The starting design is an 86-residue minibinder that lays one strand alongside a strand of its target, a bacterial glutamine amidotransferase domain-containing protein.

Target: MGIFEEKVKRFQPSADNQMHLKVPQMGWNNIHSLKTDLFKGVAENSYCYFVHGYYASLGEHSIATTDYVLPYSSALHKNNFYGVQFHPEKSAAVGETILRNFIEL

Starting design: DLWDEVLEKNIVLDVGIKEPDESEEEVVKDPDAWFILGKNKDGIEAAYDFLKSIGDYVVKVEKNGKVIPAKNKKMTLEEFKEFLNQ

Computed backbone of the complex, before any changes:
């Protein structure tokens, strides 16, 4: 039985938003509400690169939030697990900072 | 290279969601759903717990510059550990 209460769901834009919010999300978007030393030195609302059609809902283990259709967990953390929905290897200087932080943890 | 160092020293999984009627090949071609960054070997159990919470999935292991896709979504923890050591 999984121990994460965050639920994984597919993005479902409303009919009004379907012309503007394509699924999967593909492109640069903000990360905010940052928590833990994974994001040391990363400014709120920094941009990362995203390519995904499924997201994790917000919950206790959320360490980053992104808004696409709705606010969701763009990063999760529990113990030695870190899960991210952005591609740090494709996210330029912000991504490099995150990867360096991860190595140092 | 930072990404190469992460791949060498840690557990890195690229997880896609398998729809009920999708083949493994189709899921592998879809956009990524998550990057899981397990800190050293100690992250294995937490990664396993996350994978079990999301239901049906396809996982690709990035290791030494190659990808090893999983064939089964329902692995025991021991099978998962063996899969990661391929």
């Amino acid at each position: 039985m999984g121990i994460f209460e965050e639920k994984v769901k597919r993005f479902q834009p409303s009919a009004d938003n379907q012309m503007h919010l394509k699924v999967p999300q593909m492109g640069w978007n903000n990360i905010h509400s940052l928590k833990t030393d994974l994001f040391k030195g990363v400014a709120e609302n920094s941009y990362c690169y995203f390519v995904h059609g499924y997201y994790a809902s917000l919950g206790e283990h959320s360490i980053a939030t992104t808004d696409y259709v709705l606010p969701y967990s763009s990063a999760l953390h529990k113990n030695n697990f870190y899960g991210v929905q952005f591609h740090p290897e494709k996210s330029a200087a912000v991504g490099e900072t995150i990867l360096r932080n991860f190595i140092e943890l | 290279d930072l990404w190469d160092e992460v791949l060498e020293k840690n557990i890195v999984l690229d997880v896609g969601i398998k729809e009920p009627d999708e083949s493994e090949e189709e899921v592998v071609k879809d956009p990524d759903a998550w990057f899981i960054l397990g800190k050293n070997k100690d992250g294995i159990e937490a990664a396993y717990d996350f994978l079990k919470s999301i239901g049906d999935y396809v996982v690709k292991v990035e290791k030494n510059g190659k990808v090893i896709p999983a064939k089964n979504k329902k692995m025991t923890l021991e099978e998962f550990k063996e899969f990661l050591n391929q």

Binder Phe35 and Leu37 form backbone hydrogen bonds with target Val84 and Tyr82. The binder's first helix rests against target Leu99, Phe102 and Ile103, while its third covers target Phe4, Leu76 and Phe81. All structures and outcomes here come from computation, not measurement.

Each candidate is built from and compared with the reference, the best design so far. Residues belong to the binder unless marked as the target's.

## Lys39→Thr, Asp49→Leu

Loop residue Lys39 hydrogen-bonds to the backbone of target Asn80, Phe102 and Ile103, and third-helix Asp49 touches target Ile3. What follows from replacing both?

The pair is expected to reduce affinity and is dropped. No reliable pose emerges, and neither mutation can be singled out.

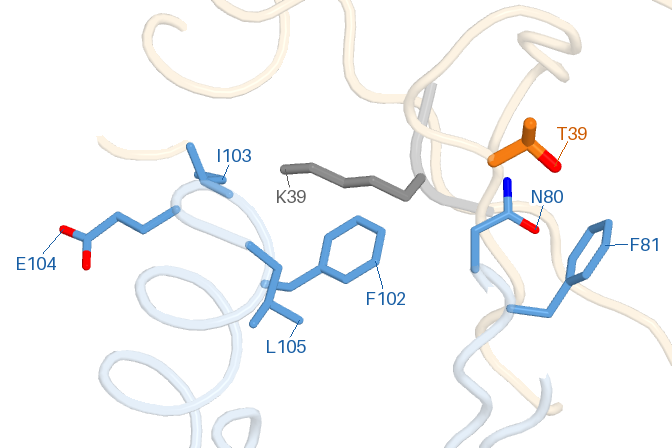
Lys39→Thr near target Asn80 and Phe102, with the old side chain gray, the new orange and target residues blue. In every panel, a dashed line is a polar contact in that particular model; the text counts only contacts that most of the models share.

## Phe35→Arg

Phe35, on the pairing strand, leans against target His87. How does arginine compare?

It is predicted to stabilize the complex, and this candidate becomes the reference. Arg35 keeps the strand pairing, hydrogen-bonds to target His87 and forms a salt bridge with target Glu89. It probably suits this polar patch better than a nonpolar ring does.

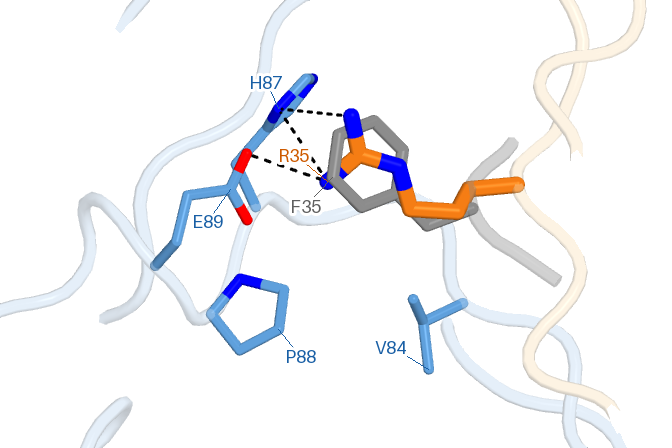
Phe35→Arg beside target Val84, His87 and Glu89.

## Glu5→Phe, Phe50→Arg

First-helix Glu5 touches target Ile103, while third-helix Phe50 nestles among target Phe4, Val8, Leu76 and Phe81. What if both change?

Affinity is expected to fall sharply, so the reference stands. The pose is uncertain. Placing a charge in a hydrophobic cluster is a plausible cause, though Phe5 may contribute.

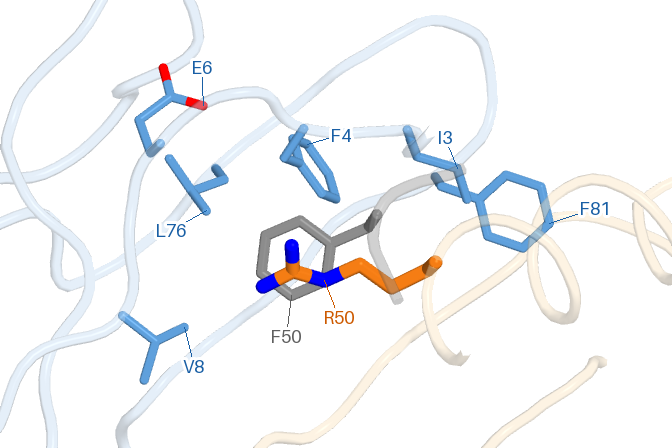
Phe50→Arg with target Phe4, Val8, Leu76 and Phe81.

## Asp32→Glu, Lys39→Leu

Loop residue Asp32 now shares a backbone hydrogen bond with target Gly53, and Lys39 bridges target Asn80 and Phe102. What do these mutations do?

Predicted affinity is essentially unchanged, and neither is kept. Glu32 touches target Pro24, while Leu39 loses the lysine's hydrogen bonds and only grazes target Phe81 and Phe102. Those bonds may be dispensable, unless Glu32 compensates.

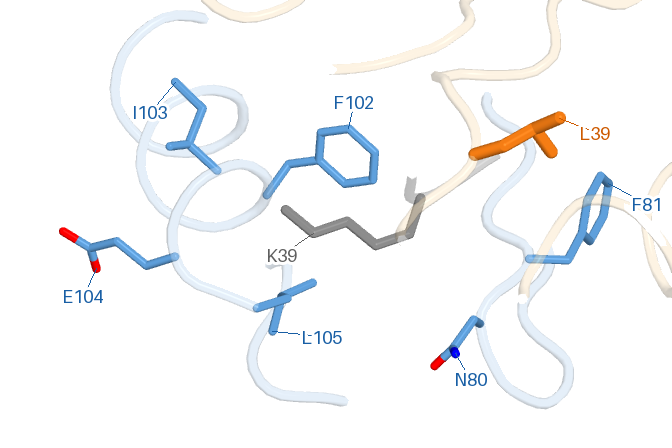
Lys39→Leu near target Asn80, Phe81 and Phe102.

## Asp49→Val

Asp49 has no persistent target contact in this reference. Does a switch to valine matter?

Valine is predicted to destabilize the complex greatly and is discarded. No dependable pose explains why, but a hydrophobic, β-branched residue may be ill suited to this probably exposed helical site.

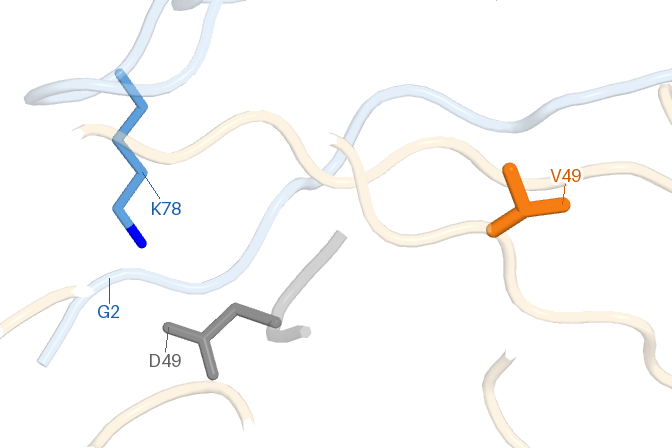
Asp49→Val, overlaid on the earlier pose, near target Gly2 and Lys78.

## Asn10→Tyr, Gly38→Leu

Loop residue Asn10 touches target Phe102, and strand residue Gly38 just brushes target Asn80 and Phe102. How do larger side chains fare?

Together they are expected to enhance affinity, and both enter the reference. Tyr10 lies against target Phe102 and Ile103, hydrogen-bonding to the latter's backbone, while Leu38 reaches target Phe81. Broader hydrophobic coverage probably helps, although the credit cannot be divided.

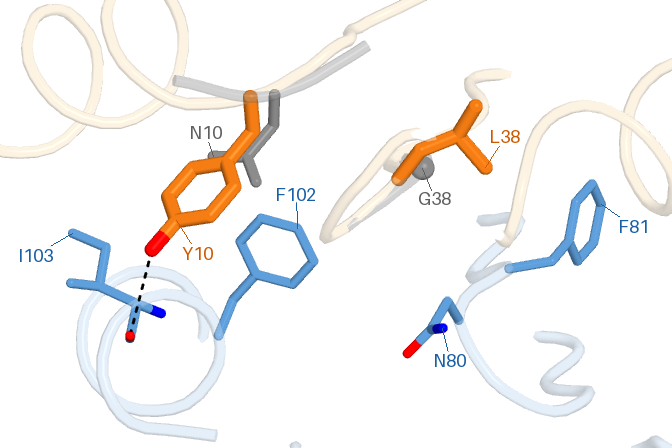
Asn10→Tyr and Gly38→Leu with target Phe81, Phe102 and Ile103.

## Leu2→Asp

First-helix Leu2 rests on target Glu96, Leu99 and Arg100. What does aspartate do here?

It is predicted to destabilize the complex, so leucine stays. Asp2 scarcely reaches target Arg100, and neighbors Glu5 and Val6 lose contacts too. Leucine's nonpolar bulk seems to help seat the helix.

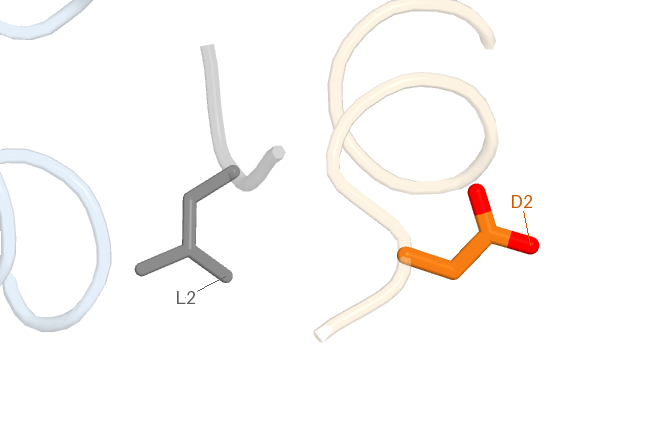
Leu2→Asp, with the old binder overlaid on the new pose and no target residue near enough to draw.

## Asp49→Glu

Asp49 now grazes target Ile3. What comes of lengthening it by one carbon?

Expected affinity holds about level, and the reference stays. Glu49 makes fuller contact with target Ile3. Retaining the charge may be why it is tolerated where valine is not.

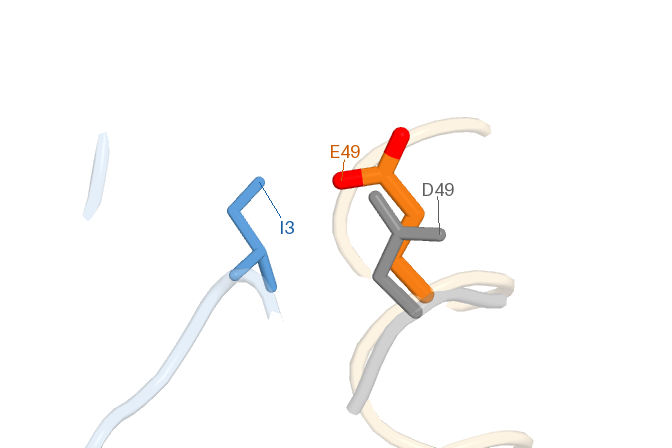
Asp49→Glu beside target Ile3.

## Leu38→Thr, Asp49→Tyr

Leu38 covers target Phe81, and Asp49 skims target Ile3. What if the first shrinks and the second turns aromatic?

Strong destabilization is predicted, with no trustworthy pose, and the candidate is set aside. Reduced hydrophobic packing at 38, the lost charge at 49, or both could be responsible.

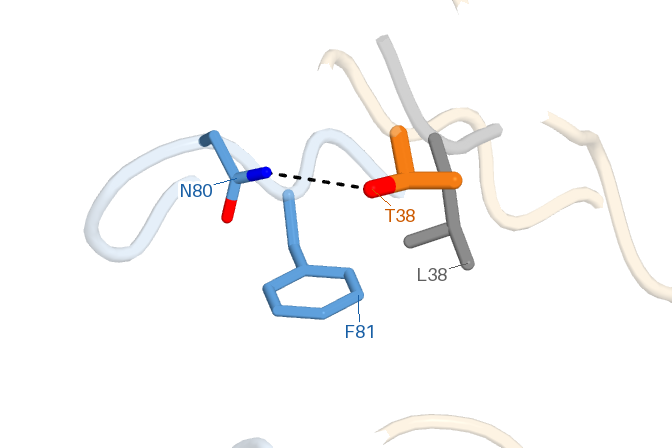
Leu38→Thr near target Asn80 and Phe81.

## Leu2→Gln, Asp49→Trp

Leu2 meets the target helix around Leu99, while Asp49 hardly reaches target Ile3. How do glutamine and tryptophan perform?

They are expected to reduce affinity greatly and are not kept. The pose is unresolved, but each mutation removes something that earlier candidates suggest is useful: a nonpolar residue at 2 and an acidic one at 49.

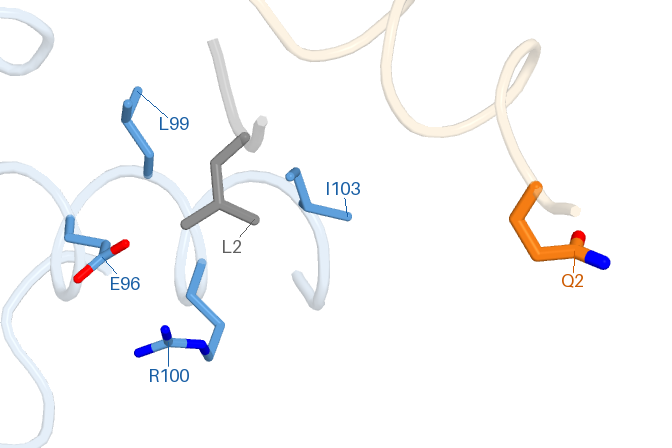
Leu2→Gln, overlaid on the earlier pose, with target Glu96, Leu99 and Arg100.

## Ile17→Arg

Loop residue Ile17 lies against target Tyr54. What does introducing a charge do?

The complex is predicted to be about as stable as before, so isoleucine remains. Arg17 also touches target Tyr54, perhaps using its aliphatic stem in isoleucine's place.

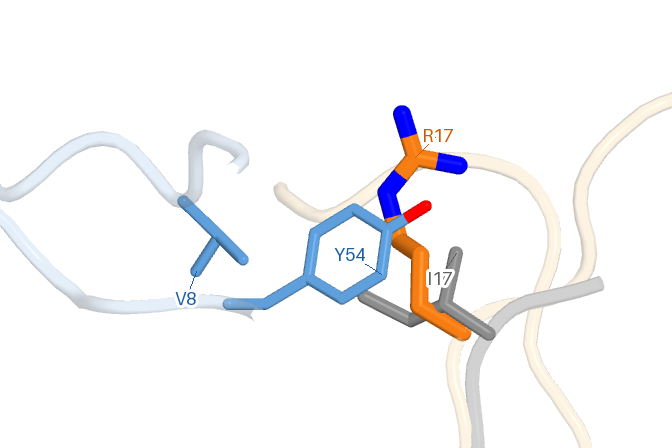
Ile17→Arg near target Val8 and Tyr54.

## Ile17→Leu, Ile36→Asn

Ile17 contacts target Tyr54, and strand residue Ile36 presses on target Phe81. What happens when both are replaced?

A large loss of affinity is expected, and the reference holds. No clear pose is available. Since position 17 tolerates even arginine, suspicion falls on polar Asn36 facing an aromatic ring, though it is not tested alone.

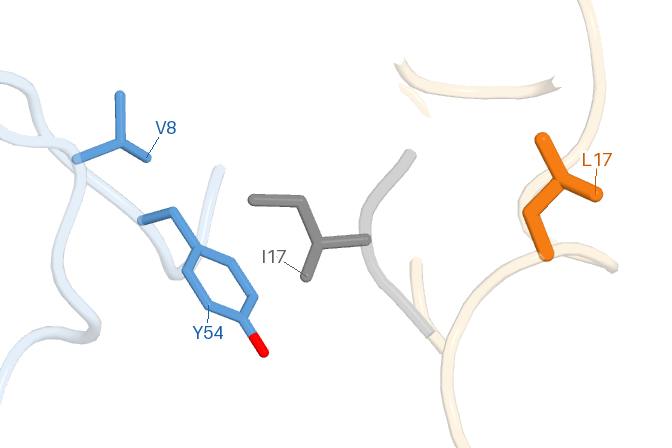
Ile17→Leu, overlaid on the earlier pose, near target Val8 and Tyr54.

## Asp49→Ile

Asp49 makes only glancing contact with target Ile3. How does isoleucine fare there?

This mutation is predicted to destabilize the complex severely and is rejected. Without a reliable pose, contacts offer no explanation, but the echo of valine suggests that branched hydrophobic residues do not suit this site.

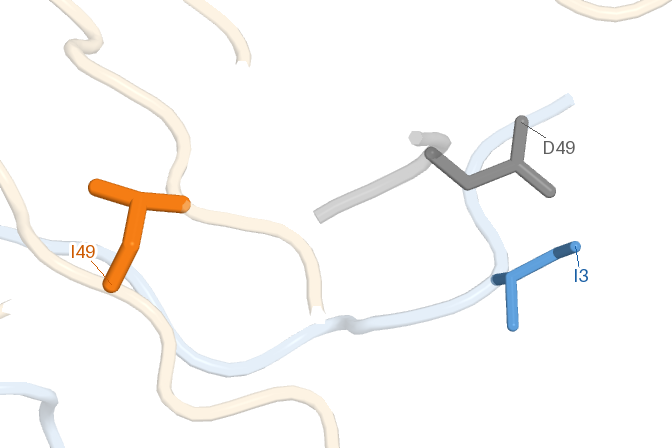
Asp49→Ile, overlaid on the earlier pose, beside target Ile3.

## Trp3→Asn, Phe50→Leu

First-helix Trp3 touches target Glu89 and Leu99, and Phe50 spans target Phe4, Val8, Leu76 and Phe81. What follows from exchanging both aromatics?

The pair is expected to reduce affinity markedly, so both aromatics stay. Asn3 makes no lasting target contact, and Leu50 retains only target Phe81. Thinner packing under both helices is the likely cause.

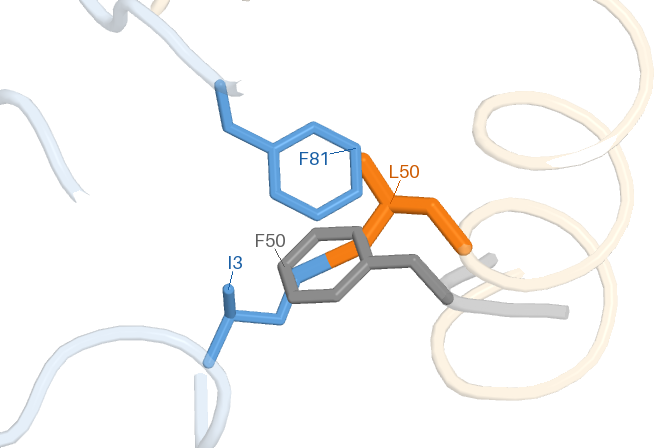
Phe50→Leu, with the old binder overlaid on the new pose, near target Ile3 and Phe81.

## Ala33→Ser, Asp49→Glu

Strand residue Ala33 touches target Tyr54, and Asp49 brushes target Ile3. What do serine and glutamate do together?

They are predicted to stabilize the complex and join the reference. Ser33 hydrogen-bonds through its backbone to target Gln85, Glu49 only skims the target, and Glu19 gains a salt bridge with target Arg10. Because Glu49 alone is neutral, serine probably matters, by itself or in combination.

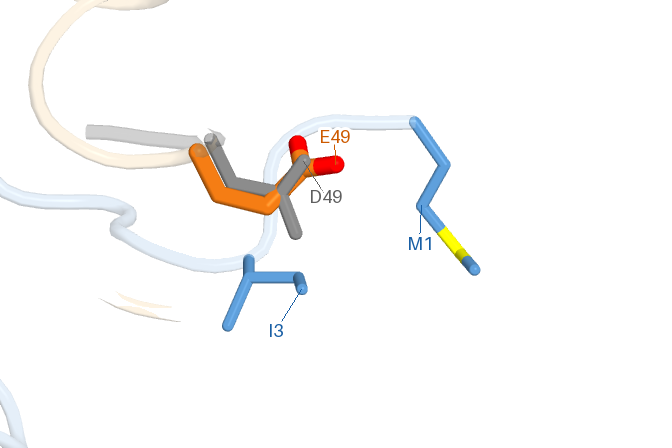
Asp49→Glu near target Met1 and Ile3.

## Glu19→Asp, Ala47→Val

Loop residue Glu19 engages target Arg10, Gly53 and Tyr54, while third-helix Ala47 touches target Phe81. What if one shortens and the other grows?

Reduced affinity is expected, and neither is adopted. Asp19 keeps the salt bridge but hydrogen-bonds to target Tyr54 instead of Gly53, and Val47 still meets target Phe81. These small differences do not clearly explain the result.

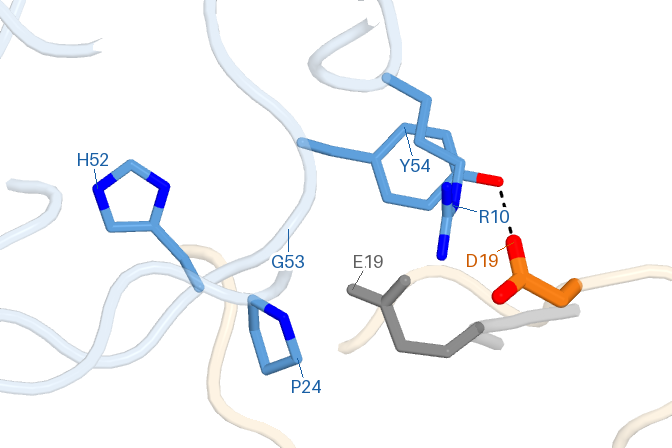
Glu19→Asp with target Arg10, Gly53 and Tyr54.

## Glu19→Trp

Glu19 pairs with target Arg10, bonds to the backbone of target Gly53 and touches target Tyr54. How does a large aromatic compare?

Tryptophan is predicted to destabilize the complex, so glutamate stays. Trp19 lies against target Arg10 and Tyr54, but that packing apparently cannot replace the salt bridge and hydrogen bond.

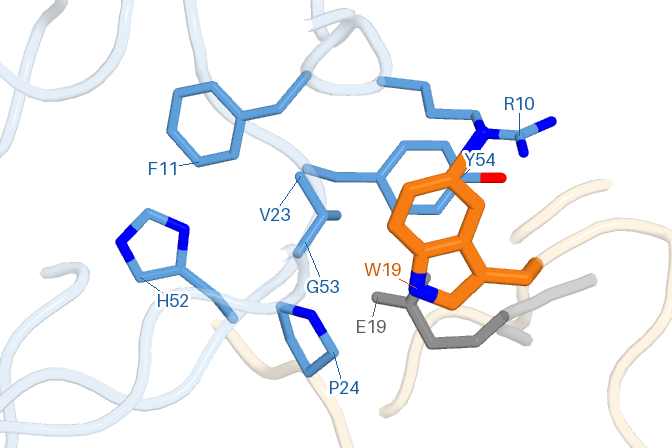
Glu19→Trp with target Arg10, Gly53 and Tyr54.

## What the predictions favor

The best design carries Asn10→Tyr, Ala33→Ser, Phe35→Arg, Gly38→Leu and Asp49→Glu. Its interface is confidently modelled, and the mutations together are expected to enhance affinity greatly over the start.

Final design: DLWDEVLEKYIVLDVGIKEPDESEEEVVKDPDSWRILLKNKDGIEAAYEFLKSIGDYVVKVEKNGKVIPAKNKKMTLEEFKEFLNQ

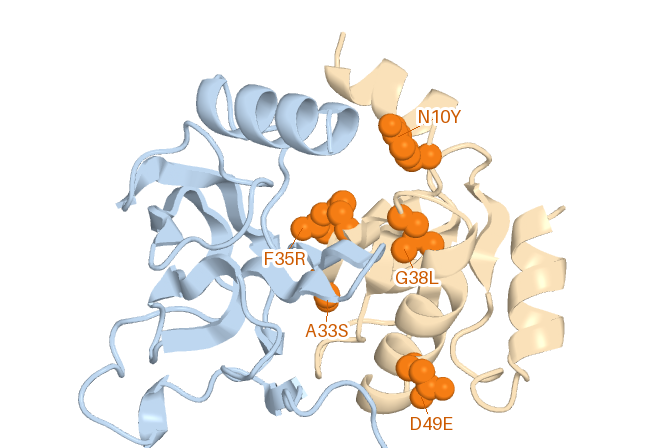
The final complex, with the target pale blue, the binder pale orange and side chains that differ from the start as orange spheres.

The predictions favor a paired strand flanked by hydrophobic packing. On one side, nonpolar Ile36 and Leu38 and aromatic Phe50 gather around target Phe81. On the other, Leu2, Trp3, Val6 and Tyr10 cover target Leu99, Phe102 and Ile103.

Polar sites favor polar partners: arginine at 35 beside target His87, glutamate at 19 facing target Arg10, and serine at 33, tested only alongside Glu49. In the final model, Arg35 hydrogen-bonds to the backbone of target Gln85 and Phe86 rather than forming its earlier salt bridge. Positions 17 and 39 appear more permissive.

The predictions disfavor aspartate at 2, tryptophan at 19, and combinations that put smaller or polar residues into the hydrophobic patches. They also favor keeping position 49 acidic: despite its scant contact with the target, every candidate with a hydrophobic or aromatic residue there is expected to lose affinity.